# Changing a nanobody against a bacterial deaminase

The target is a bacterial CMP/dCMP-type deaminase domain-containing protein.

Target sequence: MNHFIELALEEARKGMLAGKGGPFGAAVVKDGQVLSIACNEVLYSQDPTAHAEILAIRRASELLRNYDLSGCIIYATGSPCPMCLAAIMWANIKTVYYSASLEEAEQIGFRDSMIYRHLRGEESILDMNQIKSGAVLALYEEYGKLGKAIY

Starting nanobody, numbered sequentially along the chain: QVQLVESGGGLVQAGGSLRLSCAASGRISSRNSMGWFRQAPGKEREFVAAILGPGDLTYYADSVKGRFTISRDNAKNTVYLQMNSLKPEDTAVYYCAASRRLGLSFDEDLYDYWGQGTQVTVSS

A model of the two together, with the target as the first chain:
């Protein structure tokens, strides 16, 4: 077993047994150094986005004082769900190691495949409605004139 | 230019406890790893424990897990090692170390500053 997967697994076990959330853990590593380790805390925080990968990314960014995690590797006990995959991509993390497959997590009741079907257009989960606003577009133009970073 | 000074070593009977302290003379960020290594006579230096920040992320060698606790007081620039249930196999010189790199490490090659060591002797 990979050493960093073992660290993520130990954190997942501790968090699960403490009632913090499902049996999921993650670690963010750079240059052989562990920047963060996290478990699922959805139940602890009553926060539906408090997945292990999300928390690990947030804590690593806080440690580095940088939203750009280029050069980091993330290790997860299970295949990241679509929310976590998007977060990993926004963080500029290019390498993901995971152990349990999507199907193996679904066997214990965590059904990420439904989100994938929605994203592929195979299932409608969200009722998406556009409300056009000139004021919103003006705000975007204002941001562009400030010369701020695109991230 | 960081100097690390260990204290708290000594002679103790098996089953006893000791608390090691390591004071840093310069600034070490809470985002940098501090840790303890040890070297028994005739053996290579080995990792004992490391800490990042004020106690949130810690890591222990398997041989000391459950018996040793690392903690850190960033205001005092000091790291501690509480050693309980000591065994003769814990006899060694204990070194405090600090890294200039961000993150937690258990690889001695990633530590930049080292103390002179303090002797811990556990008698049977």
């Amino acid at each position: 077993m990979n050493h960093f997967i073992e660290l993520a697994l130990e954190e997942a076990r501790k968090g699960m047994l403490a009632g913090k959330g499902g049996p999921f853990g993650a670690a963010v590593v750079k240059d052989g150094q562990v920047l963060s380790i996290a478990c699922n805390e959805v139940l602890y925080s009553q926060d539906p986005t408090a997945h292990a990968e999300i928390l690990a990314i947030r804590r690593a960014s806080e440690l580095l004082r940088n939203y750009d995690l280029s050069g980091c590797i993330i290790y997860a006990t299970g295949s990241p769900c679509p929310m976590c995959l998007a977060a990993i991509m926004w963080a500029n993390i290019k390498t993901v190691y995971y152990s349990a497959s999507l199907e193996e997590a679904e066997q214990i009741g965590f059904r990420d495949s439904m989100i994938y079907r929605h994203l592929r257009g195979e299932e409608s989960i969200l009722d998406m409605n556009q409300i056009k606003s000139g004021a919103v577009l003006a705000l975007y133009e204002e941001y562009g004139k400030l010369g701020k970073a695109i991230y | 230019q960081v100097q690390l000074v260990e204290s708290g070593g000594g002679l103790v009977q098996a089953g006893g406890s000791l608390r090691l302290s390591c004071a840093a003379s310069g600034r070490i960020s809470s985002r940098n790893s501090m840790g303890w290594f040890r070297q028994a006579p005739g053996k290579e230096r080995e990792f004992v424990a490391a800490i990042l920040g004020p106690g949130d992320l810690t890591y222990y060698a398997d041989s000391v897990k459950g018996r040793f606790t690392i903690s850190r007081d960033n205001a005092k620039n000091t790291v501690y090692l509480q050693m309980n249930s000591l065994k003769p196999e814990d006899t060694a010189v204990y070194y405090c170390a600090a890294s200039r790199r961000l993150g937690l490490s258990f690889d001695e090659d990633l530590y930049d500053y080292w103390g002179q060591g303090t002797q811990v002797t556990v008698s049977s």

All structures and binding effects here were computed, and none was measured.

## The binder's three loops

The first mutant changed the binder's L to I at position 57 in CDR2 and L to K at position 110 in CDR3. The leucines had rested against the target's I37 and Q33, respectively. Computed binding went up sharply, making this the best design so far. I57 covered the target's S36 as well as I37, while K110 only grazed D31 and Q33. Elsewhere, the binder's K65 gained a salt bridge to the target's E6, and F106 reached the target's F4. Neither change could be credited alone.

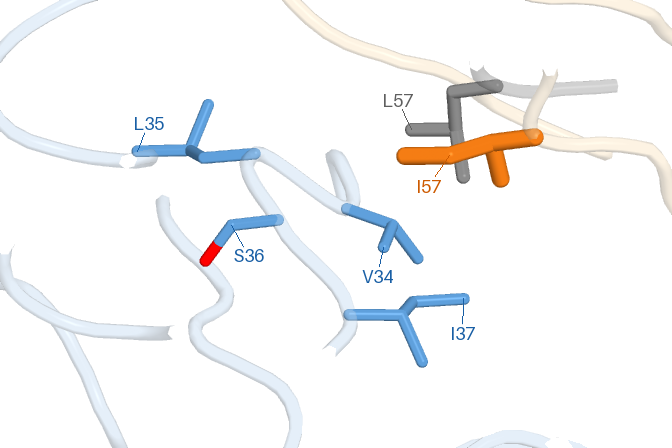
L to I at position 57 beside V34 through I37, with the old side chain gray, the new one orange and the target blue. The close-ups each come from a single predicted structure, whose polar contacts are dashed; the discussion ignores those that don't recur across predictions.

Next came R to G at position 31 in CDR1. The arginine had hydrogen-bonded to the backbone of the target's L63 and lain against L63 and R65. The mutant scored below the best design so far. Glycine hardly reached L63, suggesting that arginine's contacts outweighed the cost of sitting near another positive charge.

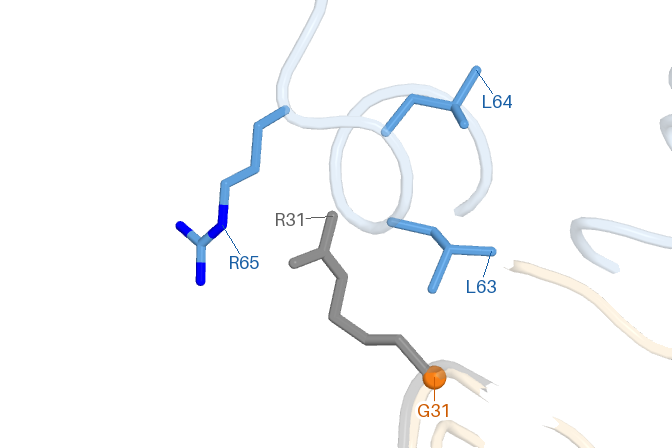
R to G at position 31, with the target's L63, L64 and R65.

Another mutant combined R to L at position 31, T to S at position 58 and S to G at position 105. Besides R31's contacts, these involved T58's light touch on the target's L7 and S105's hydrogen bond to its Q33. Computed binding fell steeply, and no reliable complex emerged. Removing hydrogen-bonding side chains may have contributed.

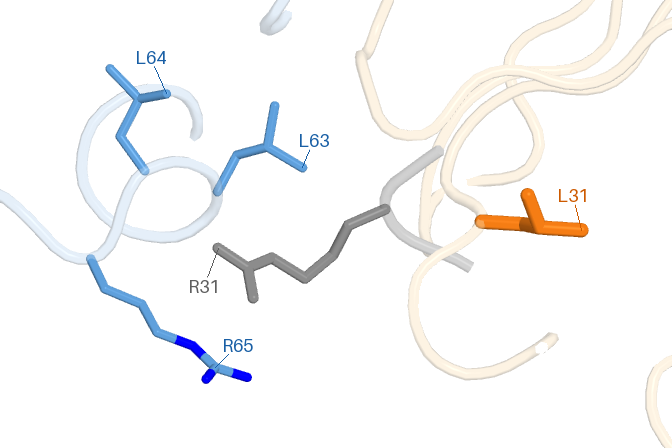
R to L at position 31, overlaid on the earlier pose near the target's L63, L64 and R65.

P to A at position 54 replaced a CDR2 residue with no consistent target contact. Computed binding rose, and the alanine was kept. It merely brushed the target's L63, which hardly explained the gain; releasing proline's constraint may have helped the loop settle.

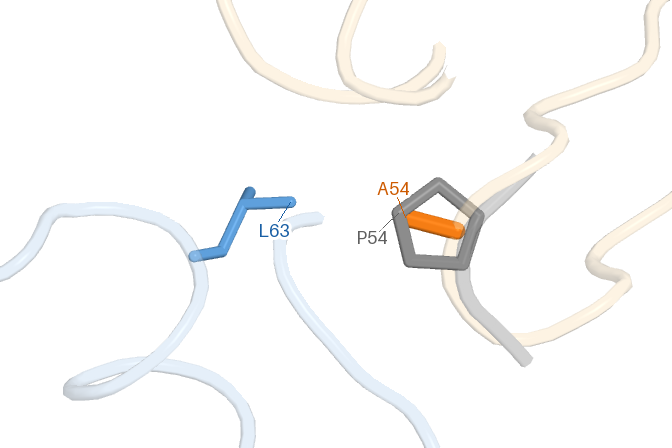
P to A at position 54, beside the target's L63.

## CDR3 along the target's strand

Three changes came together: S to N at position 99, L to P at position 102 and L to I at position 104. S99 had skimmed the target's Q33, L102 had leaned on L64, and L104 had shared a backbone hydrogen bond with V34. This mutant scored below the best design so far. N99 and the P102 backbone bonded to Q33, P102 added contact with L63, and I104 nestled against V34. However, the binder's I57 lost I37 and Y59 lost its hydrogen bond to the target's H3, so CDR3's gains may have come at CDR2's expense.

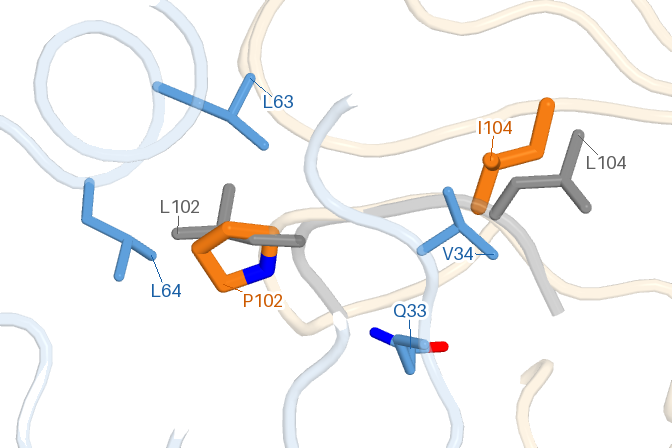
L to P at position 102 and L to I at position 104, with the target's Q33, V34, L63 and L64.

L to P at position 102, the residue against the target's L64, was then tried alone. Computed binding went down. Proline still met L64 but added nothing, perhaps restricting the loop without compensation.

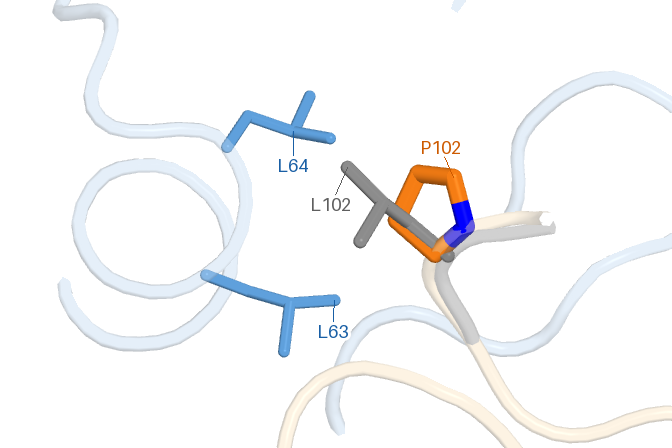
L to P at position 102, near the target's L63 and L64.

## CDR2 and CDR3 across the helices and strand

The next mutant carried I to L at position 57, Y to T at position 59 and K to L at position 110. I57 had covered the target's S36 and I37, Y59 had bonded to H3 and touched L7, and K110 by now bonded to the backbone of D31. It scored far below the best design so far. L57 retained only I37, T59 scarcely reached H3 and L7, and L110 rested on Q33. The thinner contacts probably added up.

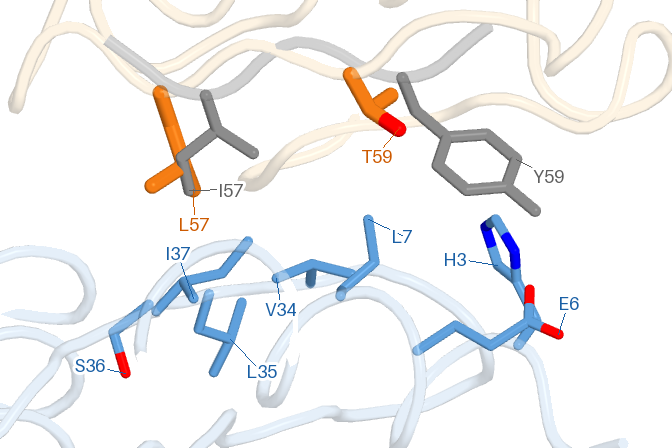
I to L at position 57 and Y to T at position 59, with the target's H3, E6, L7 and V34 through I37.

G to Y at position 55 was paired with L to I at position 104. The glycine had no regular partner, while L104 made its backbone bond to the target's V34. Computed binding dropped a long way. Y55 touched the target's R59 and bonded to E62, and I104 added packing on V34, so contacts did not explain the drop. The loop may have needed glycine's flexibility.

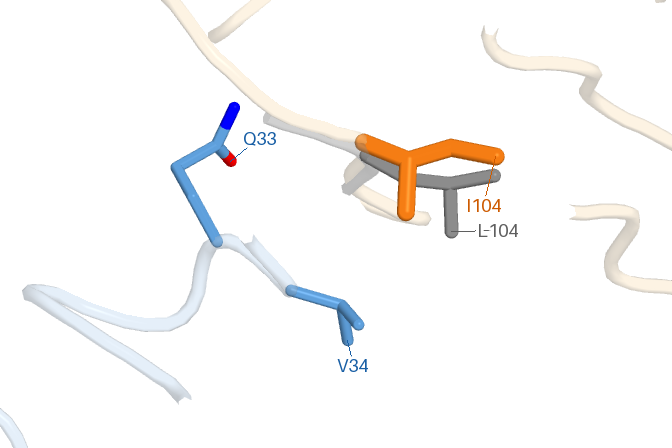
L to I at position 104, beside the target's Q33 and V34.

Then came L to N at position 52, L to Y at position 102 and L to F at position 104. These leucines had, in turn, grazed the target's V34, leaned on L64 and bonded to V34's backbone. The mutant scored far below the best design so far and had no dependable binding position. The rings may have crowded CDR3, though N52 could also have been responsible.

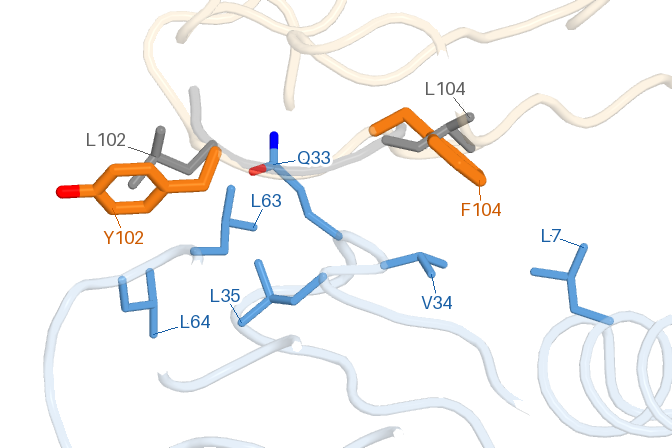
L to F at position 104 and L to Y at position 102, with the target's L7, Q33 through L35, L63 and L64.

Y to F at position 59 joined L to P at position 102 and L to I at position 104. Y59 had engaged the target's H3 and L7, L102 its L64, and L104 its V34 backbone. Computed binding went up, and all three changes were carried forward. Lacking the hydroxyl, F59 left H3 and sat against the hydrophobic L7, V34 and I37. P102 touched L63 and L64 and made a backbone bond to Q33, while I104 added packing on V34. The same CDR3 pair had scored lower alongside N99 and Y59, so its value apparently depended on the surrounding residues.

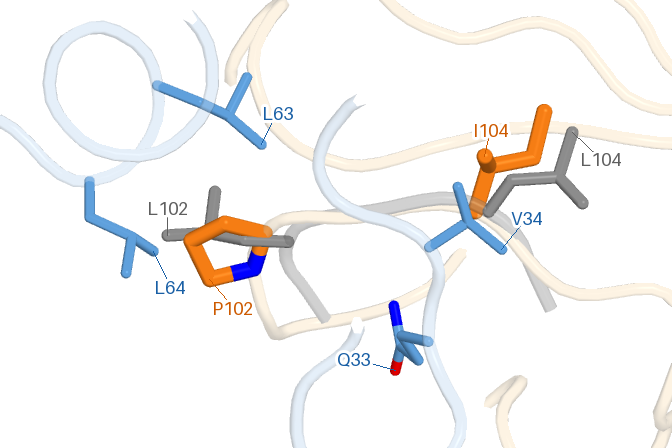
L to P at position 102 and L to I at position 104, with the target's Q33, V34, L63 and L64.

The following mutant had I to L at position 57, F to Y at position 59 and K to E at position 110. The old residues had touched the target's S36 and I37, its hydrophobic patch around L7, and G32 and Q33, respectively. Computed binding plunged, leaving no trustworthy complex. Altered packing, reversed charge or both could have been the cause.

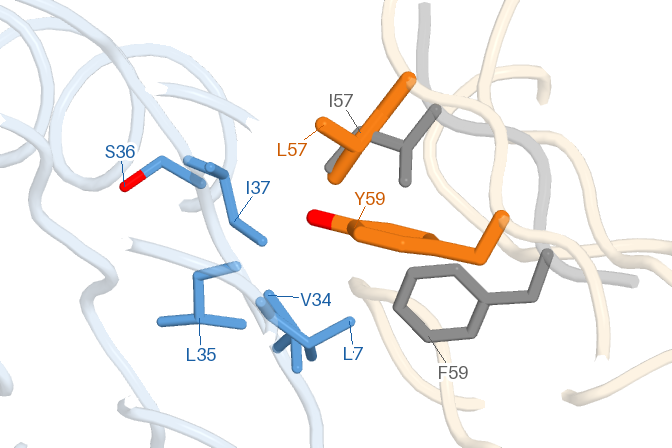
F to Y at position 59 and I to L at position 57, with the target's L7 and V34 through I37.

## Around the target's Q33, V34 and L63

R to Q at position 31 came with I to K at position 104. R31 had held the target's L63 and R65, and I104 its V34. The mutant scored far below the best design so far, with no convincing placement. A charge against hydrophobic V34 was plausibly costly, as was losing arginine's reach.

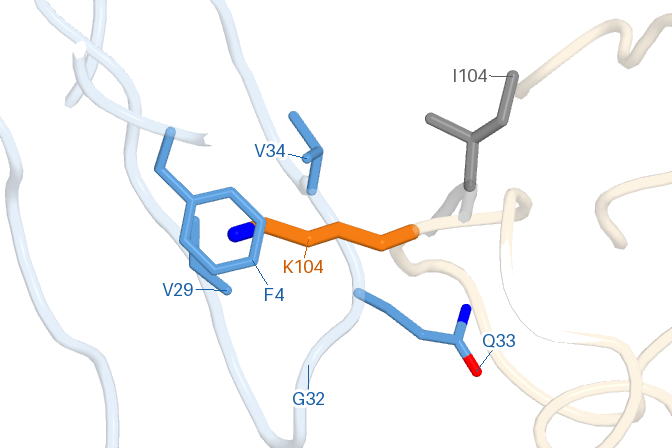
I to K at position 104, overlaid on the earlier pose near the target's F4, V29 and G32 through V34.

K to E at position 110 was tested alone, replacing a lysine that lay against the target's G32 and Q33. Computed binding declined. Glutamate kept only Q33, and the binder's P102 and G103 lost their backbone bonds to that residue. Repulsion from the target's nearby D31 may have shifted the loop.

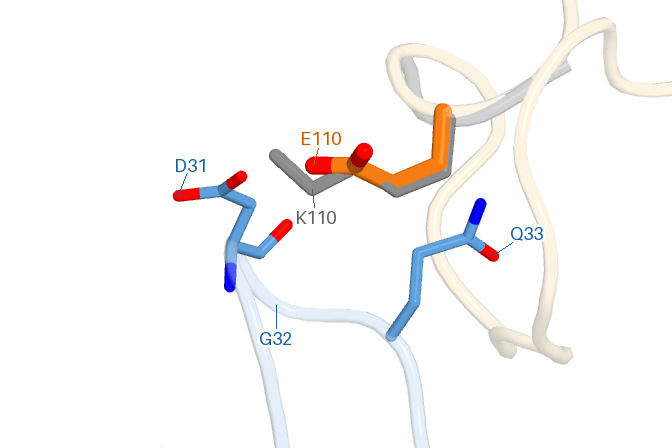
K to E at position 110, with the target's D31, G32 and Q33.

Another pairing was R to Q at position 31 and S to Y at position 99, whose original residues hydrogen-bonded to the target's L63 and Q33, respectively. Computed binding went down heavily, and the model found no credible complex. Tyrosine may have been too bulky, although the arginine was lost too.

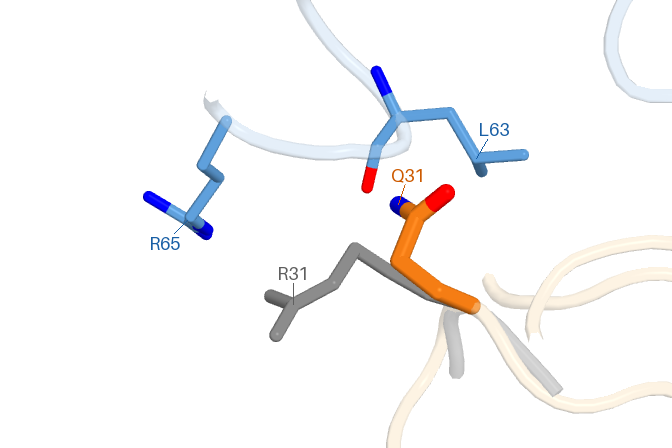
R to Q at position 31, overlaid on the earlier pose near the target's L63 and R65.

S to T at position 99 and S to Q at position 105 replaced serines that bonded to and rested on the target's Q33, respectively. This mutant scored far below the best design so far, and its placement was uncertain. Space around Q33 may have been too tight for one or both larger residues.

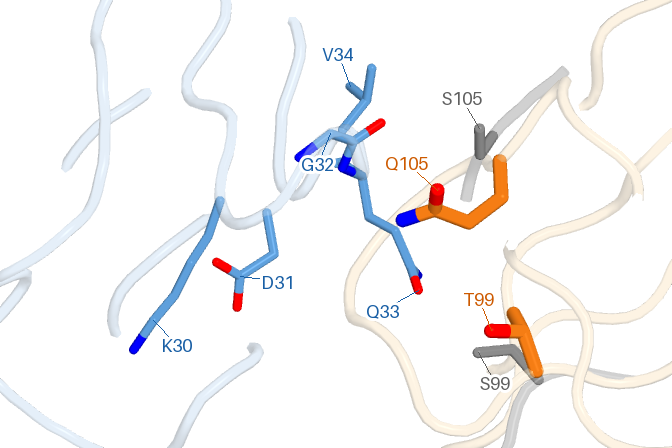
S to Q at position 105 and S to T at position 99, overlaid on the earlier pose near the target's K30 through V34.

I to V at position 104 shortened the side chain lying against the target's V34. Computed binding fell sharply. The backbone bond survived but the packing vanished, along with the bonds from the binder's S99 and G103 to Q33 and K110's contact with G32. Isoleucine's extra carbon apparently helped seat this version of the loop.

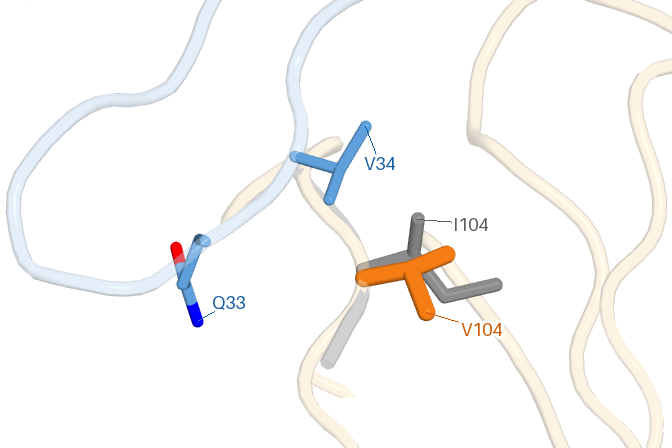
I to V at position 104, beside the target's Q33 and V34.

## What the target wants

The best design overall carried A54, I57, F59, P102, I104 and K110. It scored far above the start, with a confidently predicted interface.

Final sequence: QVQLVESGGGLVQAGGSLRLSCAASGRISSRNSMGWFRQAPGKEREFVAAILGAGDITFYADSVKGRFTISRDNAKNTVYLQMNSLKPEDTAVYYCAASRRPGISFDEDKYDYWGQGTQVTVSS

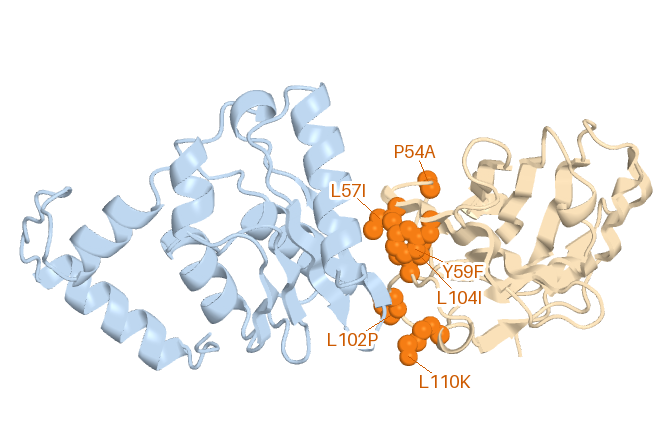
The final complex, with the target pale blue, the binder pale orange and the changed side chains as orange spheres.

The predictions favor a CDR3 fastened to the target's strand. The binder's I104 supplies a backbone bond and hydrophobic packing at V34, while S99 and the backbones of P102 and G103 bond to Q33. P102 also covers L63 and L64, but it scored well only together with F59 and I104. Near the target's acidic D31, the predictions favor positive residues: R101 forms a salt bridge, and lysine beats glutamate at 110.

Hydrophobic side chains suit the rest of the surface, with the binder's I57 on S36 and I37, F59 on L7, V34 and I37, and F106 on H3 and L7. Alanine is preferred to proline at 54, and R31 is worth keeping against L63 despite the target's nearby R65.

The clearest things to avoid are glycine at 31, valine at 104 and glutamate at 110. Larger residues at 55, 99 and 105, and aromatic rings at 102 and 104, also look unfavorable, though these were tested only alongside other changes.